Side-chain changes in a minibinder against cell division protein DedD

The starting design is a 63-residue minibinder modelled against the bacterial cell division protein DedD. Nothing is measured in a lab: structures and outcomes alike are computed predictions.

Target sequence: MQFAAQKHPSIDFPKVPKPQAKQLVLPASVTVDAAQALRNLGAAFKNLTGKKGSKWDKRFIALASHVAQWSKDPSTKVGAVIVDSNKRIVSIGFNGYPQNIPDDDLDDRDKKYAKVLHAEMNAMLFAQRNLEGCTIYVWPMPPCSQCASAIIQSGIDSVRTVKATKDMYERWGDKIELTEDMFEDACVDLEYL

Starting design: MKSMTAILKILVKGKEIELKARFDEINEDDPQDSPVTVESGDEKRVMTYGELRQLIKELIKLQ

Backbone model:
């Protein structure tokens, strides 16, 4: 083929290496900065493993769902659990008013929204330590963008949550996408369990 | 599982560093503990996926 037709310079197209029997090599490594390298590694690892939560992820998301039930919020109960790299629980939180603030007006939406702390914010504040390298589990929905900002700034590098319900996604899908974009930009590893 | 190799070419303070990260198996109980063989130049080390992520995060701080 090519040797018999040497009189033509080939058009130089990118070629994908033929896969080896025991090895798959990801193609086309372009020099990038360290943040982009981390994103690329994360994407490659996710393709290799699929969407597979660990046994620890299942345990801690279940704990977050239990913690959510301690909330007095009449509409949405949210729980958060922060865990270190050794799987030790650092803190927990649920949505509610700050300590010592009377909460007998939770049915008044304007007052509630003015006073309530999100579960993620309570968990981060109660930790009272450096959170770099920690994982936060949030149930039953991903963090809002303000909590996402705080999570990023705290040094937490992994977030585990569950997909918002269809009704919630229809109402807040753009805001959820903002949170997803922020975590992608900041190299925070968001996983839906 | 088939082996996978990721080639990472990283620019750090104007210098290119190349890391080859090979995964031969995945830790099903905790994927962060999956062993990875990392090659850089003539050096070869085995670490966990979580440790490799942390190594690259340290490179972010150096930029």
């Amino acid at each position: 083929m090519q040797f018999a037709a040497q009189k033509h310079p080939s058009i130089d197209f990118p070629k994908v290496p033929k896969p080896q029997a025991k090895q798959l090599v990801l193609p086309a490594s372009v020099t990038v900065d360290a943040a982009q390298a981390l994103r690329n590694l994360g994407a490659a690892f996710k393709n290799l493993t699929g969407k597979k939560g660990s046994k620890w992820d299942k345990r801690f998301i279940a704990l977050a769902s239990h913690v959510a039930q301690w909330s007095k919020d009449p509409s949405t109960k949210v729980g958060a659990v922060i865990v270190d790299s050794n799987k030790r629980i650092v803190s927990i939180g649920f949505n509610g008013y700050p300590q010592n603030i009377p909460d007998d007006d939770l049915d008044d939406r304007d007052k509630k929204y003015a006073k309530v702390l999100h579960a993620e914010m309570n968990a981060m504040l109660f930790a009272q330590r450096n959170l770099e390298g920690c994982t936060i589990y949030v149930w039953p929905m991903p963090p809002c963008s303000q909590c996402a900002s705080a999570i990023i700034q705290s040094g937490i590098d992994s977030v585990r949550t569950v997909k918002a319900t269809k009704d919630m996604y229809e109402r807040w899908g753009d805001k959820i996408e903002l949170t997803e974009d922020m975590f992608e930009d900041a190299c925070v590893d968001l996983e839906y369990l | 599982m088939k082996s996978m190799t990721a080639i990472l070419k990283i620019l750090v303070k104007g210098k290119e560093i190349e890391l080859k990260a090979r995964f031969d198996e995945i830790n099903e109980d905790d994927p962060q503990d999956s062993p990875v063989t990392v090659e850089s130049g003539d050096e070869k080390r085995v670490m966990t996926y979580g440790e490799l992520r942390q190594l690259i995060k340290e490179l972010i701080k150096l930029q």

The binder's first strand pairs, backbone to backbone, with target L24, L26 and V32. Binder L8, I10, F23, I26, Y49, L52 and I56 cover a hydrophobic helical face running from target A34 to T49. Around the edge, binder D30, K57 and K61 form salt bridges with target K87, D157 and E132. Each trial changes the best binder so far, called the parent.

Trial 1. Carrying L11I+D29E, the binder is predicted to bind about as well as the parent. I11 keeps the backbone hydrogen bond to target V32 and adds contact with target T31, while E29 only grazes target K55, which D29 lay against. The starting design stays the parent.

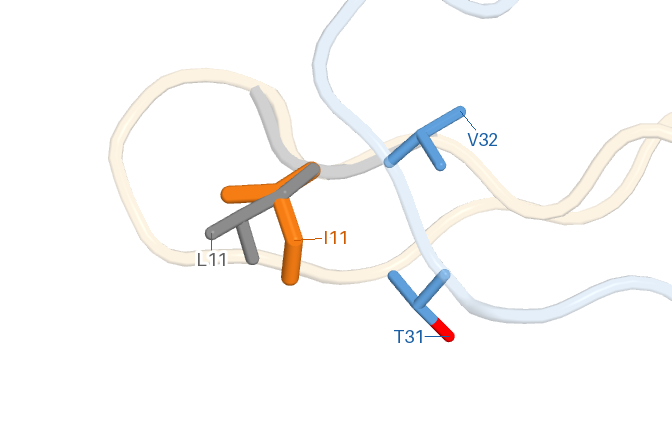
L11I near target T31 and V32, with the old binder laid onto the new pose, the old side chain gray, the new one orange and target residues blue. Dashes in these pictures mark polar contacts in a single prediction; some don't hold up in repeat predictions, and the text doesn't count them.

Trial 2. With S3M+I10V+F23D, the modelled complex seems far more loosely bound, and no reliable pose emerges. In the parent, I10 touches target A34 and A37, and F23 covers target L41, F45 and L48. Burying a carboxylate in that greasy patch is a plausible cause, though the changes are not separated.

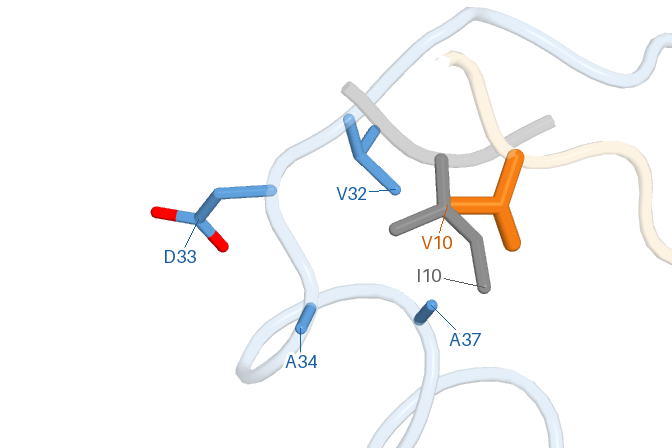
I10V, laid onto the parent's pose, beside target V32, D33, A34 and A37.

Trial 3. Here is what I7T+K9N+I56L does to this binder: it raises predicted affinity. T7 gives up a backbone hydrogen bond to target S29, N9 keeps the contacts with target T31 and V32, and L56 holds target L38 but leaves target A34. Elsewhere, binder M4 and A6 gain packing against target L24 and L26, and binder R53 bonds to the backbone of target C187, although binder T5 loses its bond to target L26. The benefit may therefore be indirect. This design becomes the parent.

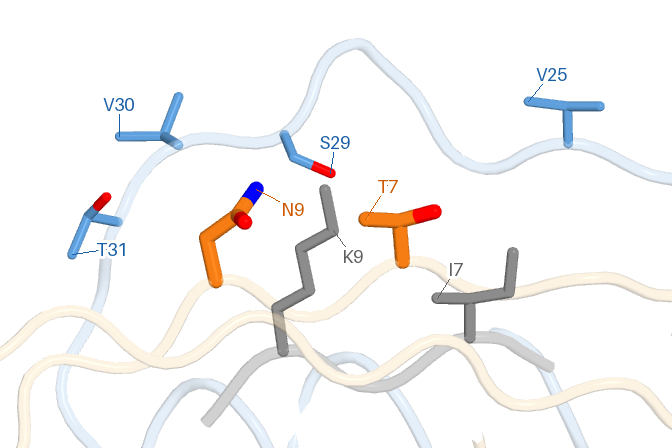
K9N and I7T with target V25, S29, V30 and T31.

Trial 4. L8M+S34D+E51D is expected to leave the binder holding the target much less tightly, with no dependable placement. The parent's L8 only brushes target A37 and L41, and its E51 has no lasting contact. S34 rests on target F45, so a new charge against that ring may be the trouble.

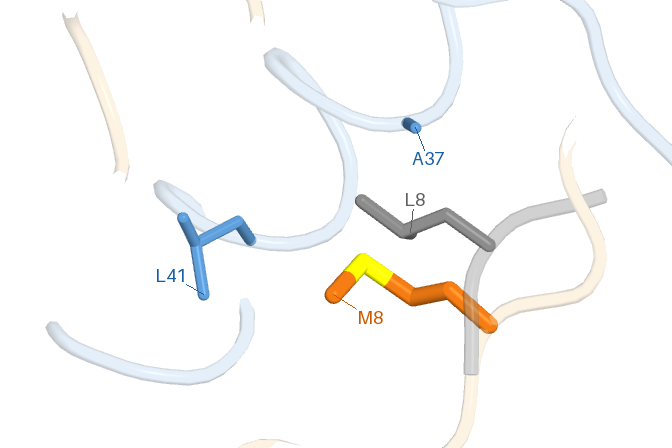
L8M with target A37 and L41.

Trial 5. S3N+E16N+R53H is likely a large setback for predicted binding, and the pose becomes uncertain. The parent's E16 lies against target T31, while its R53 touches target L38, pairs with target D157 and bonds to the backbone of target C187. Histidine, shorter and mostly neutral, probably cannot do all that the arginine does.

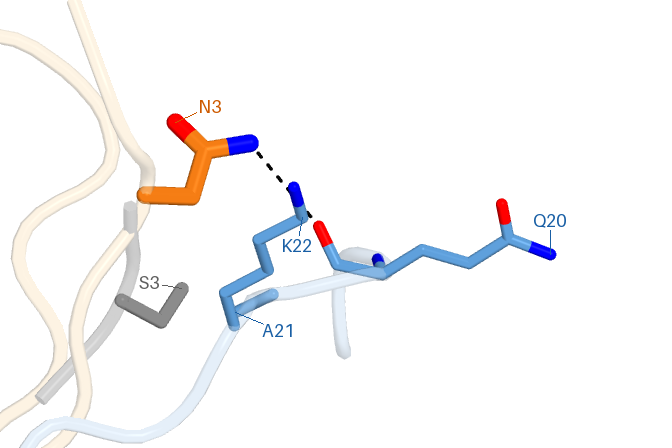
S3N with target Q20, A21 and K22.

Trial 6. Judged against the parent, M1Q+E51R+L52Y confers greatly diminished predicted binding, without a trustworthy pose. The parent's M1 sits on target L48 and its L52 on target L41. Polar glutamine and bulky tyrosine may suit these leucines poorly, and the charge reversal at binder position 51 could also matter.

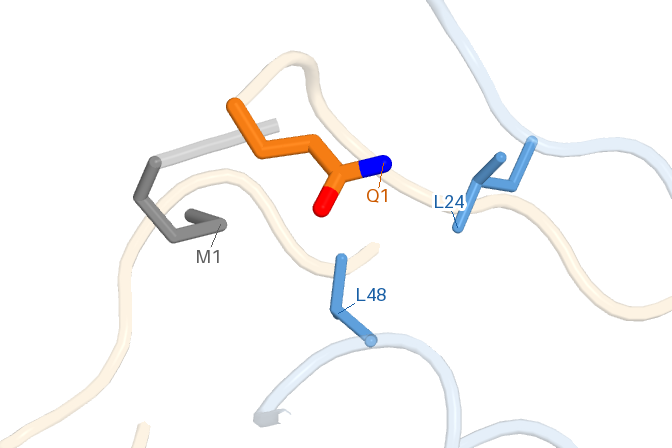
M1Q, laid onto the parent's pose, near target L24 and L48.

Trial 7. Carrying K2Y+Y49M+L52V, the design is predicted to be a far weaker binder than the parent and cannot be placed reliably. K2 has only glancing contacts in the parent, but Y49 and L52 both cover target L41, with Y49 also reaching target F45. Shrinking both may leave that patch underpacked.

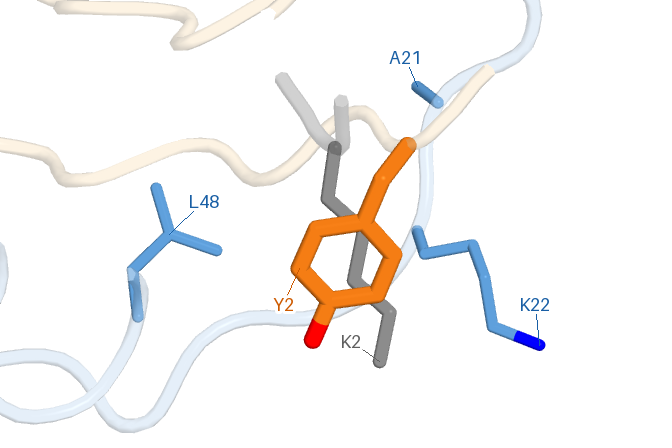
K2Y with target A21, K22 and L48.

Trial 8. With K2P+I10L+F23A, the computed complex seems much looser, and its geometry is unsettled. Alanine removes the ring that covers target L41, F45 and L48. Proline may also disturb the first strand, and leucine alters the shape offered to target A34 and A37.

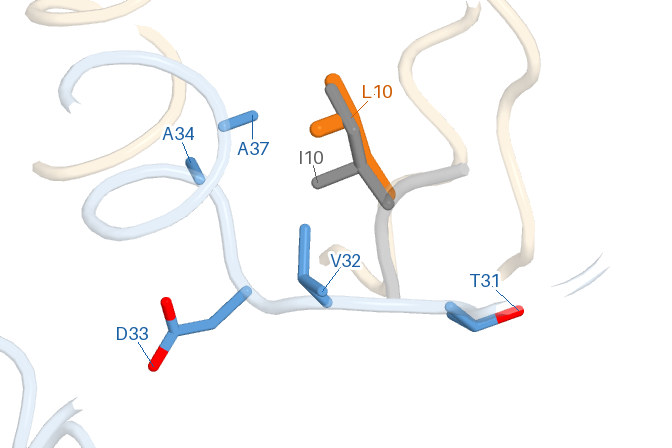
I10L with target T31, V32, D33, A34 and A37.

Trial 9. The effect of M1G+D30E on this binder is to lower predicted affinity. G1 loses the methionine's contact with target L48, while E30 keeps the salt bridge to target K87 and adds a hydrogen bond to target S54. In this parent, the lost packing may outweigh the new bond. The trial 3 design remains the parent.

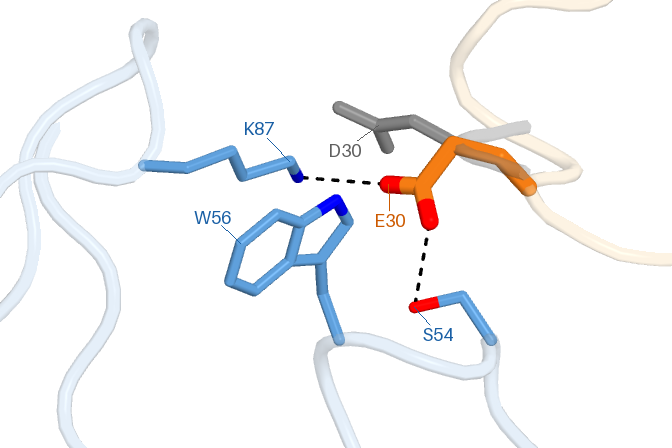
D30E with target S54, W56 and K87.

Trial 10. K2N+E16Y+I26W is predicted to leave the binder far less tightly attached, with no credible pose. The parent's I26 fits against target F45, L48 and T49, where tryptophan may be too large. The contact between binder E16 and target T31 is also at stake, so the cause stays open.

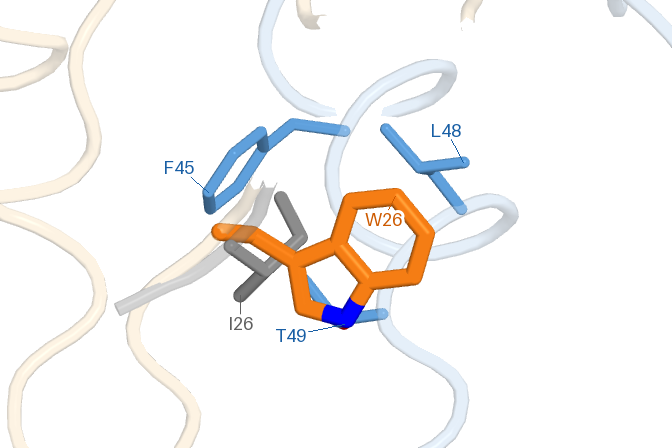
I26W, laid onto the parent's pose, against target F45, L48 and T49.

Trial 11. M4L+G50Y+Q54R is likely an improvement in modelled binding. L4 keeps the contacts with target L24, A44 and L48 and adds target L26. On the binder's helix, where G50 had no steady partner, Y50 lies against target S85 and G133 and hydrogen-bonds to the latter's backbone. R54 turns a faint contact with target E132 into a salt bridge. The wider interface plausibly explains the gain, though no single change can be credited. This design becomes the parent.

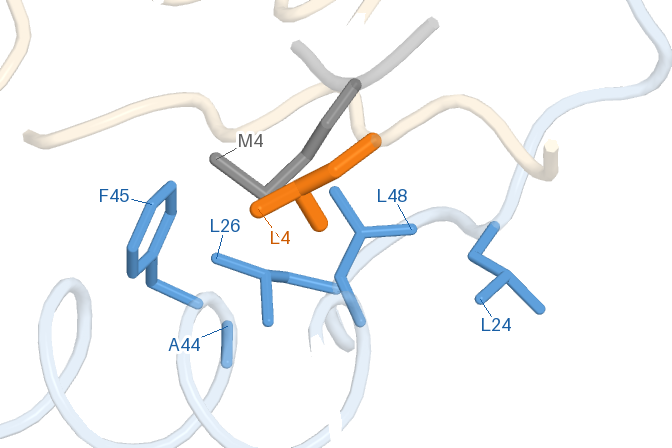
M4L among target L24, L26, A44, F45 and L48.

Trial 12. Judged against the new parent, M1G+D30E confers improved predicted binding. Here M1 only skims target A21 and L48, and G1 gains a backbone hydrogen bond with target K22. E30 again engages target S54 and K87, despite the like charge of target D57 nearby. Binder T7 now pairs with target L26 and binder L8 settles on target L41, while binder L4 leaves target L48. The same pair hurt in trial 9, perhaps because the methionine then had more contact to lose. Both changes are carried forward.

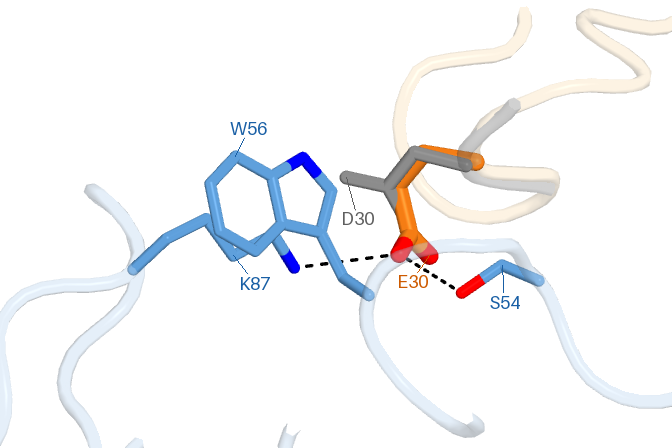
D30E beside target S54, W56 and K87.

Trial 13. Carrying L4F+F23Q+D29N, the binder is expected to be much weaker than the parent. F4 reaches target L41, F45 and L48, Q23 still touches target F45, and N29 loosens from target K55. Binder T7, L8 and I26 lose their respective contacts with target L26, L41 and F45. A ring at position 4 apparently does not make up for the disturbed packing around it.

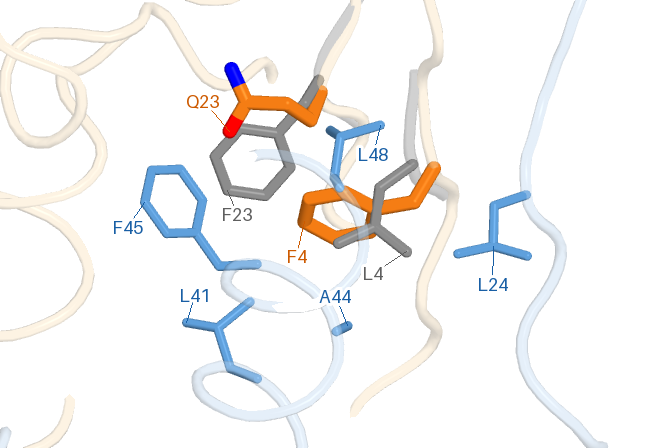
L4F and F23Q with target L24, L41, A44, F45 and L48, the old binder laid onto the new pose.

Trial 14. With L8M+E30Y+Y49P, the modelled complex seems far more loosely bound. M8 and P49 both lose target L41, and Y30 trades the salt bridge to target K87 for contacts with target K55, W56 and R59. The pose shifts, and binder S3 unpairs from target K22 and L24. Proline may also distort the binder's helix.

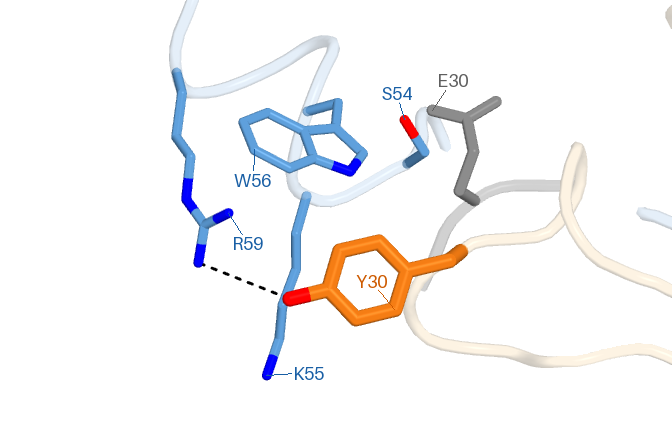
E30Y with target S54, K55, W56 and R59, the old binder laid onto the new pose.

Trial 15. What T5I+Y50F does to this binder is lower its predicted affinity. I5 keeps the strand pairing and adds contact with target Q23. F50 still lies against target S85 and G133 but lacks the hydroxyl to bond with the latter's backbone, a reasonable but unisolated explanation. The parent stays.

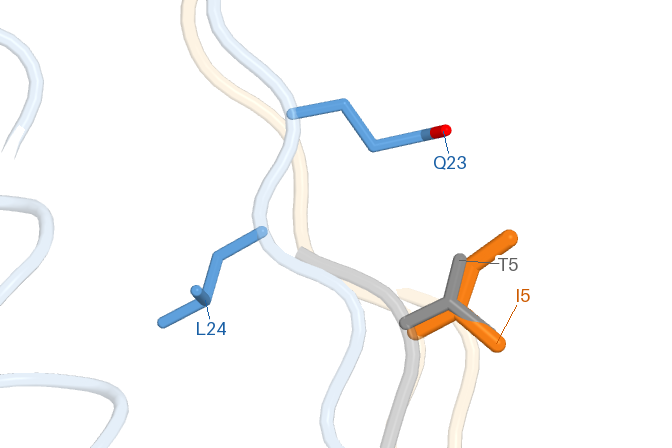
T5I with target Q23 and L24.

Trial 16. N9K+L59I is predicted to leave the binder holding the target about as tightly. K9 keeps the backbone bond to target V32 and adds contact with target A28, while I59 sits more firmly on target A34. These extra contacts bring no evident gain, and the parent stays.

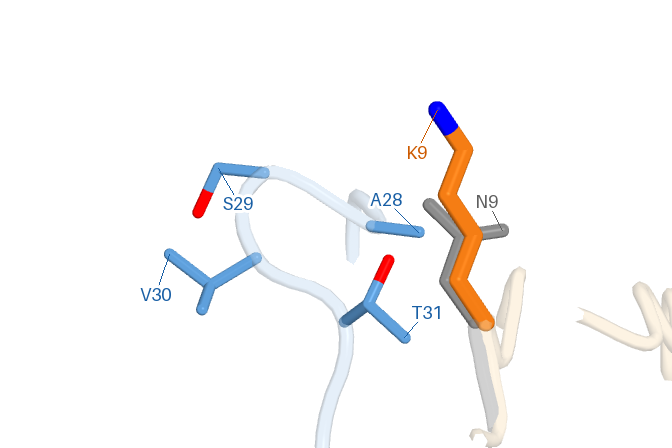
N9K with target A28, S29, V30 and T31.

Trial 17. L8V+I10T is likely a major setback for computed binding. The shorter V8 no longer reaches target L41, and T10 replaces packing against target A34 and A37 with hydrogen bonds to the backbone of target V32 and A34. The binder shifts, losing strand bonds to target L24 and L26, which suggests that the original side chains help hold the strand in place. Neither change is kept.

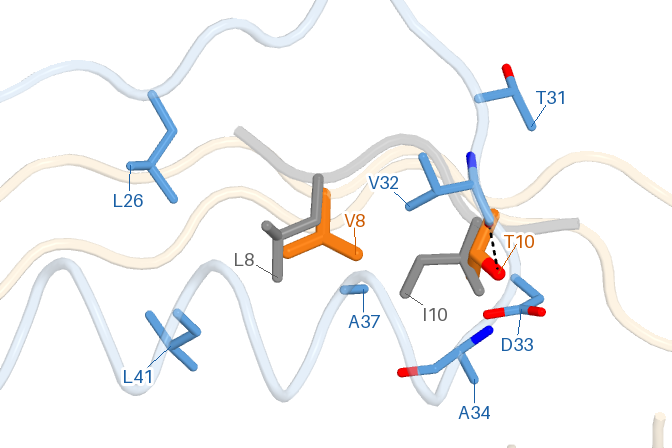
I10T and L8V with target V32, A34, A37, L41 and their neighbours.

The best design comes from trial 12. It carries M1G+M4L+I7T+K9N+D30E+G50Y+Q54R+I56L and is predicted to bind far better than the start, with a confidently modelled interface.

Final design: GKSLTATLNILVKGKEIELKARFDEINEDEPQDSPVTVESGDEKRVMTYYELRRLLKELIKLQ

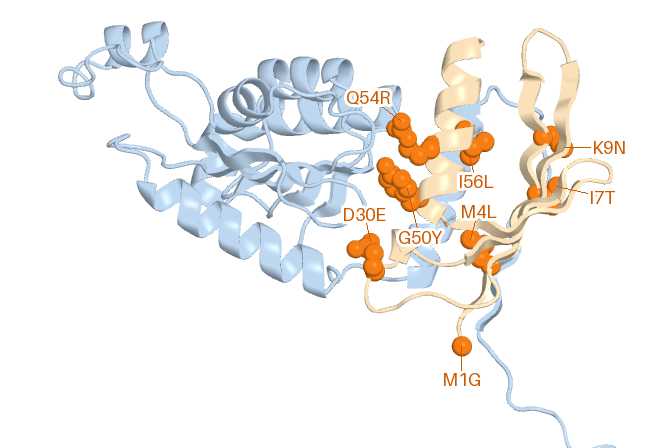
The whole final complex, with the target pale blue, the binder pale orange and side chains that differ from the start as orange spheres.

The predictions favor a binder whose first strand pairs with the backbone of target K22, L24, L26 and V32, and whose well-fitted hydrophobic side chains cover target A34, A37, L38, L41 and F45. On the binder, that means aliphatic L8, I10, I26, L52 and L56 and aromatic F23 and Y49, with L4 against target L24 and A44. Binder position 9 appears to accept asparagine or lysine.

At the rim, they favor an acidic residue at binder position 30 facing target K87, a tyrosine at 50 bonding to target G133, and basic side chains at 53, 54, 57 and 61 facing target D157 and E132. They disfavor designs that put polar or charged groups on the hydrophobic face, markedly resize the residues covering it, or place proline in the strand or helix. These lessons come from grouped changes, and the same changes can lower predicted binding in one parent and raise it in another.